The target is a NIPSNAP domain-containing protein from Oxalobacteraceae.

Target sequence: MSMNLVVLIKIKYGRVEEAVSILKEIAQFLEPHGWKLLASYTPFIGDLGHLYDIWEVPDANAVPNALTALAGNKKWEEVFARWSDVCESEHISVCAKVI

Starting nanobody, numbered sequentially along its chain: QVQLQESGGGLVQPGGSLRLSCAASGSISNFYRMGWYRQTPGNQRELVATISRSGNTFYADSLKGRFTISRENAENTVYLQMNSLKPEDTAIYYCKYFQITEFFTGETYWGQGTQVTVSS

The two are predicted to dock like this:
Amino acid sequence: MSMNLVVLIKIKYGRVEEAVSILKEIAQFLEPHGWKLLASYTPFIGDLGHLYDIWEVPDANAVPNALTALAGNKKWEEVFARWSDVCESEHISVCAKVI
Amino acid sequence: QVQLQESGGGLVQPGGSLRLSCAASGSISNFYRMGWYRQTPGNQRELVATISRSGNTFYADSLKGRFTISRENAENTVYLQMNSLKPEDTAIYYCKYFQITEFFTGETYWGQGTQVTVSS
């Protein structure tokens, strides 16, 4: 049964556009593992410097399964390195769709 | 909660070498990268090098060949070997730790900073 991930991400000051570029690369790596990026939002008003990402994923184990499968992949590790450079924090919720 | 312990800075002449050390302890996840950033007065912290738990390295382009990052598996400790140091390498070097936890949280931790000074 597919589920949705909602990811709230705090981005290092001034680097939201860079983070969006990296997110597109992340999405390419995650797609073979059943992740589909549905949308990514950055507040126009409100908590600036954040991303709100909406994913469709195969099940509740999507995060550890993908991270485990990609561990040691050189190209993934380089993208993750760049992500860790721009990401201050992130919170990932596995969500049920209510509407 | 991750604690970082840094060591290895100091004063060195141009062309000299230093080795920085950073040890992570506490709630360590299976999915992390550690490394160093450096900061000069009036500037933002800039990437120097990072290494993943699996040993994948990433370097700032300008430092290629002079600096080597490595890790010690048993203690979640990383080392930065800095060779052929130049006056422009003078900065505060901060250990950085980033992880994705088992509770799906991405977390960043910074060390206290270690002064490296390259001058005659």

All structures and outcomes here are computed, so experiments might show something different.

## Mutant 1

What happens to binding when the nanobody carries R to V at position 33, S to N at 52 and T to N at 105?

Prediction: Binding probably deteriorates. The substitutions fall in CDR1, CDR2 and CDR3, respectively. Neither this mutant nor the starting nanobody docks reliably, so contacts cannot explain the decline. The start remains the parent sequence, on which the next mutant is built.

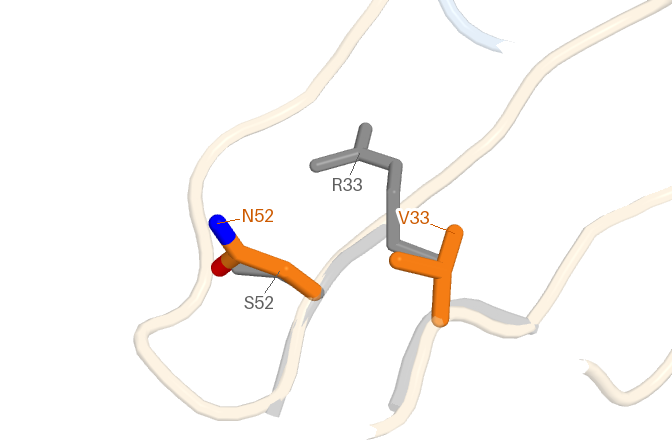
R to V at 33 and S to N at 52, superimposed, with old side chains gray, new ones orange and target residues blue when near enough to draw (none here). Each close-up shows one of several predicted models, with close polar atoms joined by dashes; the text counts only contacts that most of the models share.

## Mutant 2

Is E to P at position 102, in CDR3, affinity-enhancing, affinity-reducing or neutral?

Prediction: Likely affinity-enhancing, and the substitution is kept. The binder now docks convincingly, although P102 makes no lasting contact with the target. Proline may help indirectly, by stiffening the loop or removing a negative charge.

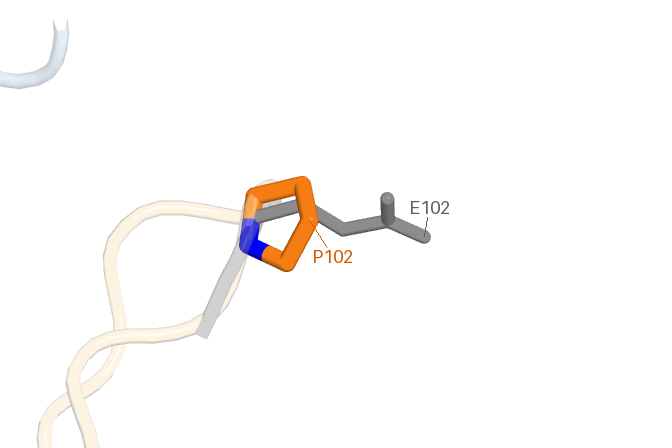
E to P at 102, with no target residue near enough to show.

## Mutant 3

Claim: G to S at position 106, in CDR3, improves on the parent sequence. Agree or disagree?

Prediction: Disagree; expected binding is about equal, and glycine stays. Both residues pair backbone to backbone with target E90. Serine adds hydrogen bonding and packing there, but binder I100 loses its contact with E90, which may cancel the gain.

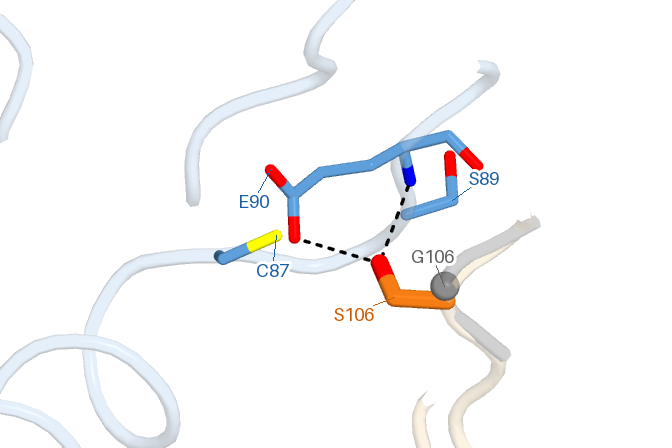
G to S at 106, beside target C87, S89 and E90.

## Mutant 4

How does binding respond to F to G at position 104, in CDR3?

Prediction: It probably deteriorates sharply, so the substitution is dropped. In the parent sequence, F104 rests against target V63, P64 and I92 and shares a backbone hydrogen bond with I92. The mutant has no reliable docking, suggesting that this version of the loop depends on the ring as a hydrophobic anchor.

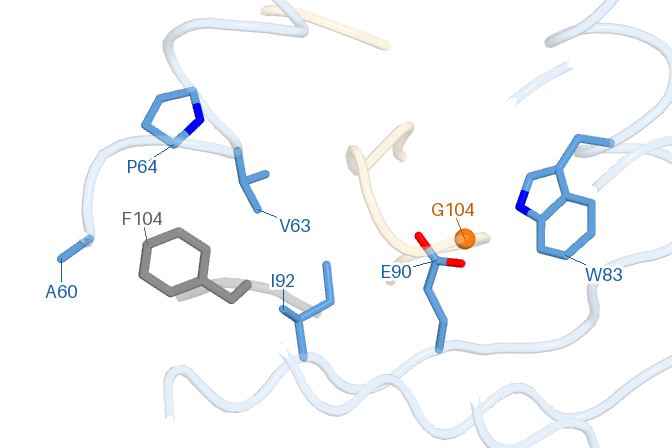
F to G at 104, overlaid on the parent complex near target V63, P64 and I92.

## Mutant 5

Does combining F to Y at position 58, T to N at 105 and G to F at 106 enhance affinity, reduce it or neither?

Prediction: It enhances modelled affinity, and all three carry forward. In CDR2, Y58 lies against target A81 and R82 as phenylalanine does. N105 adds a hydrogen bond to the existing contact with target H91. F106 keeps the backbone link to target E90 and packs against F80, E90 and I92, while binder R33 and I100 lose contact with F80 and E90, respectively. No single substitution can be credited.

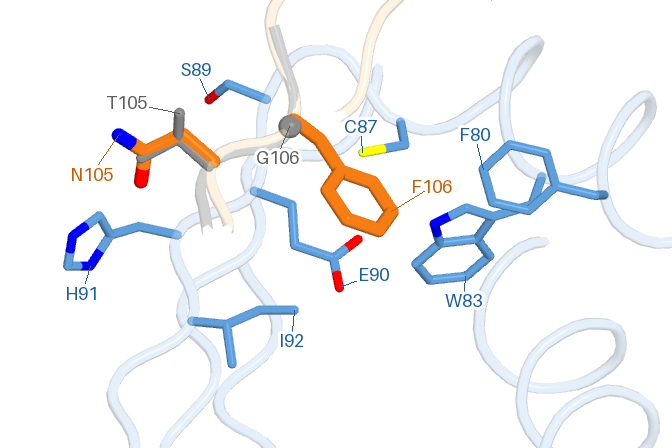
G to F at 106 and T to N at 105, near target F80, E90, H91 and I92.

## Mutant 6

Claim: F to N at position 103, in CDR3, makes a better binder. Agree or disagree?

Prediction: Agree; it is expected to bind better and becomes the parent sequence. Phenylalanine only grazes target I92, and asparagine only grazes H91, so contacts do not explain the gain. A polar side chain may better suit a position with so little to pack against.

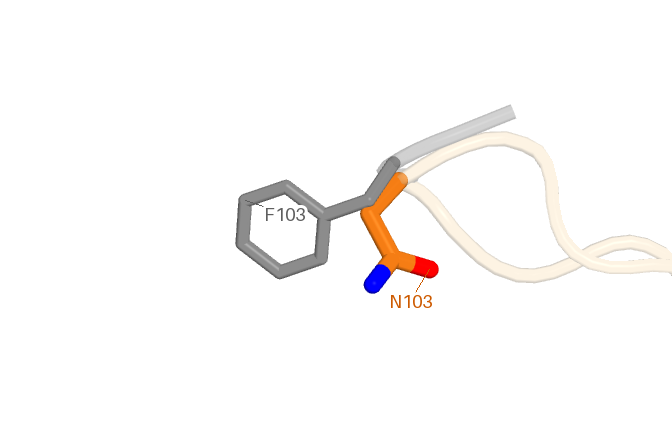
F to N at 103, with no target residue in drawing range.

## Mutant 7

What happens to binding with K to Q at position 96, F to S at 98 and F to N at 106, all in CDR3?

Prediction: It probably deteriorates greatly, and the mutant, which cannot be placed reliably, is discarded. In the parent sequence, K96 hydrogen-bonds to the backbone of target S84. F98 contacts target F80, S84 and C87, and F106 contacts F80, C87, E90 and I92. Removing both rings plausibly uncovers this patch, though the three effects cannot be separated.

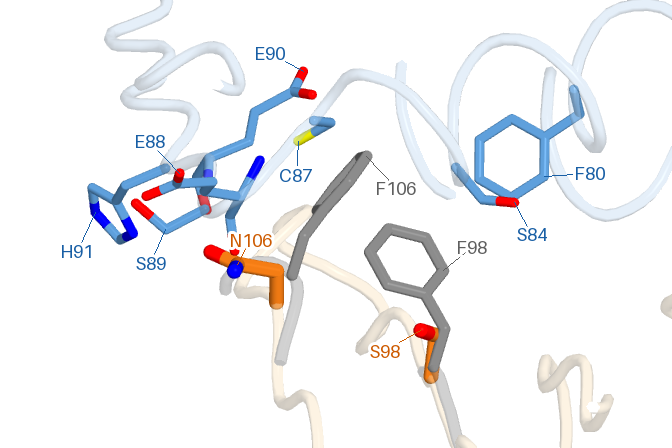
F to N at 106 and F to S at 98, overlaid on the parent complex near target F80, S84, C87 and E90.

## Mutant 8

How would you classify F to Y at position 98: affinity-enhancing, affinity-reducing or neutral?

Prediction: Likely affinity-reducing, so F98 stays. Either ring sits against target F80, S84 and C87, leaving no lost contact to blame. The added hydroxyl may be costly to bury without a hydrogen-bond partner.

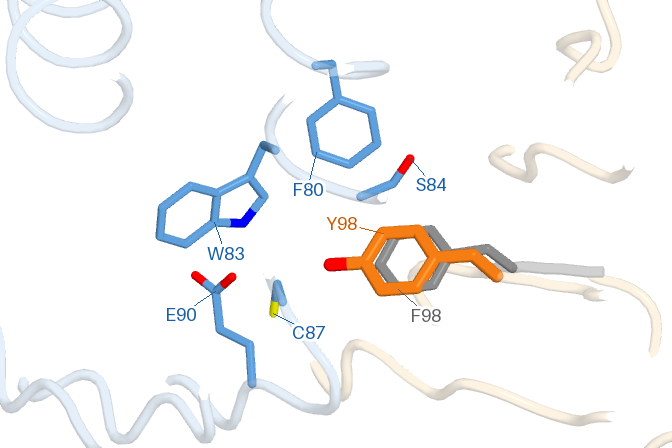
F to Y at 98, among target F80, W83, S84 and C87.

## Mutant 9

Claim: a mutant with F to H at position 31, T to N at 50 and F to S at 106 outperforms the parent sequence. Agree or disagree?

Prediction: Agree; computed binding improves, and all three are kept. In CDR1, H31 preserves the contact with target L67. In CDR2, N50 hydrogen-bonds to the backbone of target A81, which threonine only brushes. S106 trades the ring's broad packing for added hydrogen bonding to target E90.

Nearby, binder R33 regains target F80, binder F104 leaves target I92 for L67, and binder N105 shifts its hydrogen bond from target H91 to the I92 backbone. The gain belongs to the set, as none of its members is tested alone in this parent.

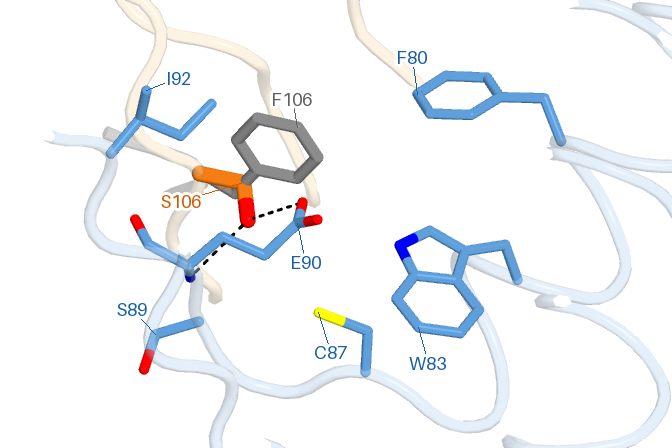
F to S at 106, near target F80, C87, E90 and I92.

## Mutant 10

What does R to N at position 33, in CDR1, do to binding?

Prediction: Binding probably falls steeply, and arginine is retained. Its long side chain lies along target F80 and A81, on a helix. Asparagine may be too short to cover that surface, and the mutant finds no dependable binding orientation.

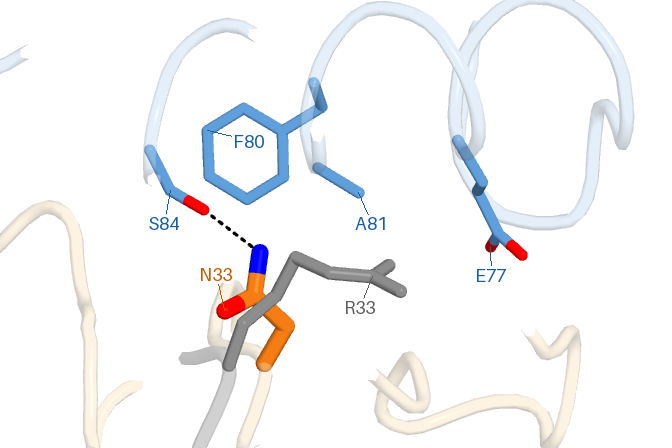
R to N at 33, facing target E77, F80, A81 and S84.

## Mutant 11

Is S to P at position 106 affinity-enhancing, affinity-reducing or neutral?

Prediction: Likely strongly affinity-reducing, so serine stays. S106 hydrogen-bonds to both the backbone and side chain of target E90, whereas the mutant's placement is uncertain. Proline lacks a backbone NH and restricts the chain's shape, so it probably breaks the backbone pairing that glycine, serine and phenylalanine all make.

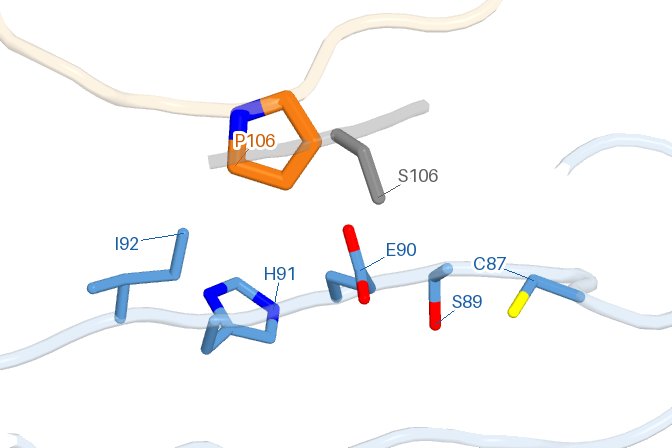
S to P at 106, alongside target S89, E90 and H91.

## Mutant 12

Claim: F to G at position 104 improves the current parent sequence. Agree or disagree?

Prediction: Agree; modelled binding is better, and glycine carries forward. The ring's packing against target V63, P64 and L67 gives way to faint contact with V63 and I92. Elsewhere, binder R33 gains a hydrogen bond to the backbone of target E77, and binder F98 reaches target W83.

The same substitution is very damaging in mutant 4, but F104 has since lost its hold on I92. With the loop now secured through N105 and S106, glycine may let the binder settle more favorably.

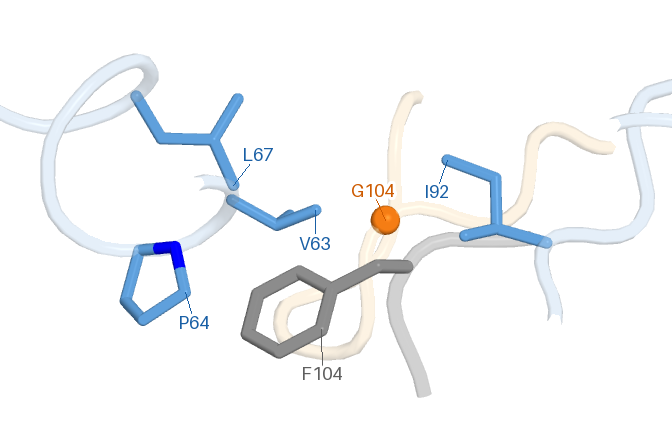
F to G at 104, near target V63, P64, L67 and I92.

## Mutant 13

What happens to binding with S to T at position 54, in CDR2?

Prediction: It probably stays level, and the parent sequence is unchanged. Serine hydrogen-bonds to target E77, which the branched threonine only skims. Binder R33 gains a salt bridge to E77, perhaps offsetting the loss.

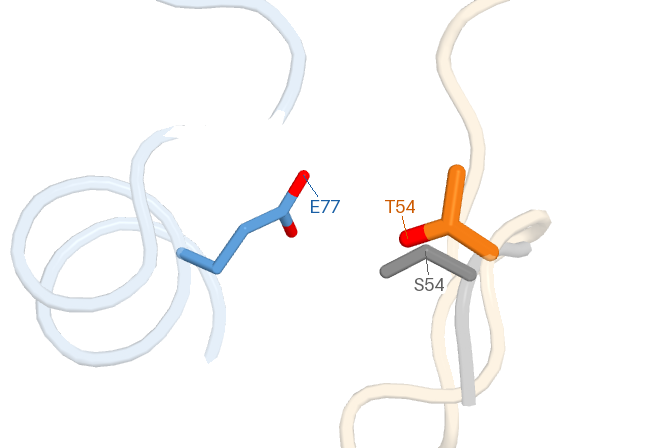
S to T at 54, next to target E77.

## Mutant 14

How would you classify the combined effect on affinity of R to V at position 33, N to Q at 50 and Y to P at 58?

Prediction: Likely strongly affinity-reducing; no credible complex emerges, and none is kept. All three parent residues meet one target helix: R33 at E77, F80 and A81, N50 at the A81 backbone, and Y58 at A81 and R82. Valine shortens the reach, glutamine displaces the amide and proline may distort the backbone. Any of these could contribute.

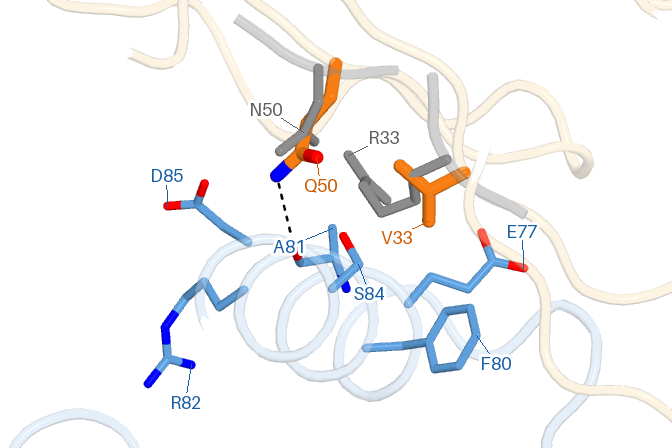
R to V at 33 and N to Q at 50, opposite target E77, F80, A81 and R82.

## Mutant 15

Claim: N to W at position 105 gives a better binder. Agree or disagree?

Prediction: Disagree; expected binding is far worse, so N105 remains. Tryptophan still leans on target H91, but the hydrogen bond to the target's I92 backbone disappears. A small amide seems to fit this strand better than a bulky ring.

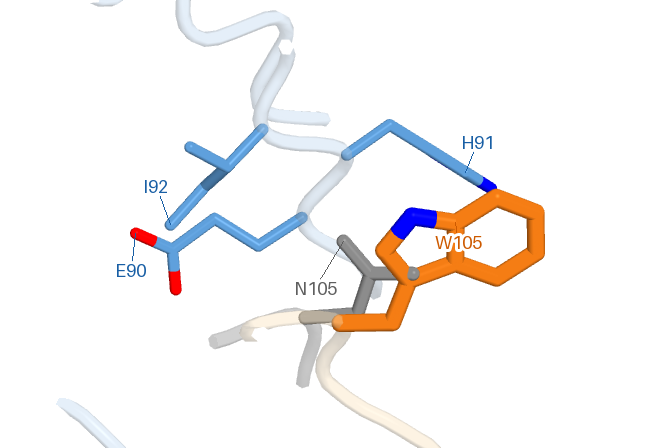
N to W at 105, beside target E90, H91 and I92.

## Mutant 16

How does binding change with H to F at position 31, P to E at 102 and N to D at 103?

Prediction: It probably deteriorates, and the parent sequence stands. F31 keeps histidine's contact with target L67 but loses A71. P102 and N103 lightly touch target L67 and V63, respectively, while their acidic replacements make no persistent contact. Binder R33 gains a salt bridge to target E77, evidently too little to compensate. Lost packing, a looser loop or charge near a hydrophobic patch could each be responsible.

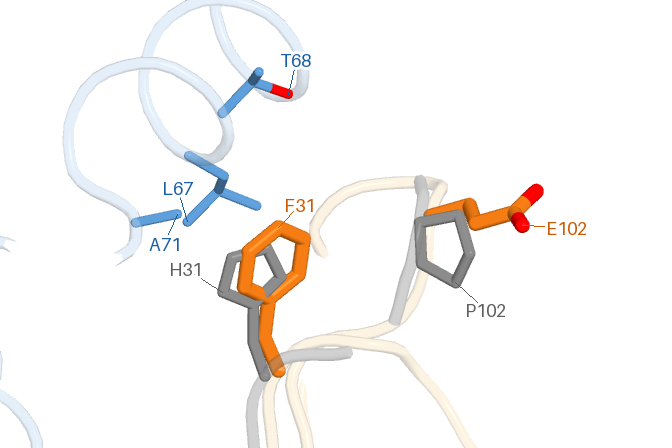
H to F at 31 and P to E at 102, near target L67, T68 and A71.

## Mutant 17

Is R to Q at position 33 affinity-enhancing, affinity-reducing or neutral?

Prediction: Likely strongly affinity-reducing, and arginine stays. Glutamine keeps the packing against target F80 and A81 but loses the hydrogen bond to the E77 backbone. Binder N56 gains interactions with target K74 and E77, while binder R45, L47 and F98 lose theirs with target K12, D85 and W83, respectively. Arginine's length and charge may help seat the whole nanobody.

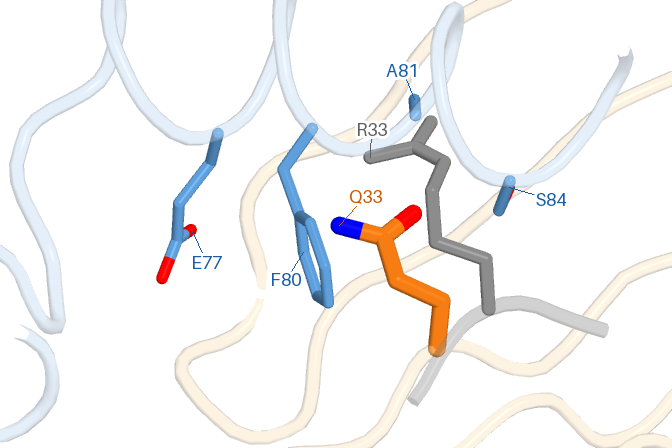
R to Q at 33, facing target E77, F80, A81 and S84.

## What the predictions favor

The best design overall is mutant 12, predicted to bind far better than the start.

Final sequence: QVQLQESGGGLVQPGGSLRLSCAASGSISNHYRMGWYRQTPGNQRELVANISRSGNTYYADSLKGRFTISRENAENTVYLQMNSLKPEDTAIYYCKYFQITPNGNSETYWGQGTQVTVSS

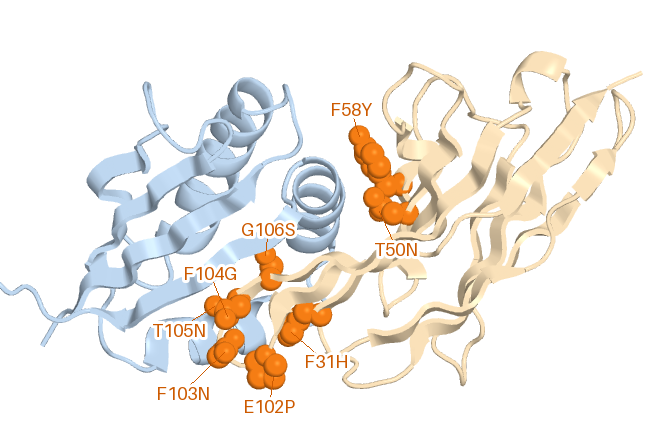
The final complex, with the target pale blue, the binder pale orange and side chains that differ from the start as orange spheres.

Along the target helix from E77 to D85, the predictions favor a binder with a long, positive arginine at 33 and a nonpolar phenylalanine ring at 98. Polar binder residues surround them with hydrogen bonds: S52 and S54 to target E77, N50 to A81, K96 to S84 and framework Y37 to D85. Binder Y58 packs against this helix too, while H31 and I100 cover target L67. Most of these supporting residues are not tested individually.

Along the target strand from E88 to I92, the favored design uses small, polar CDR3 residues that bond to the backbone: N105, S106 and T108. The preceding stretch of the loop does best with proline at 102 and asparagine at 103, despite little contact. Glycine at 104 is favored only after other substitutions have reshaped the interface.

The predictions argue against shorter side chains at binder position 33, tyrosine at 98, tryptophan at 105 and proline at 106, and more tentatively against acidic residues at 102 and 103.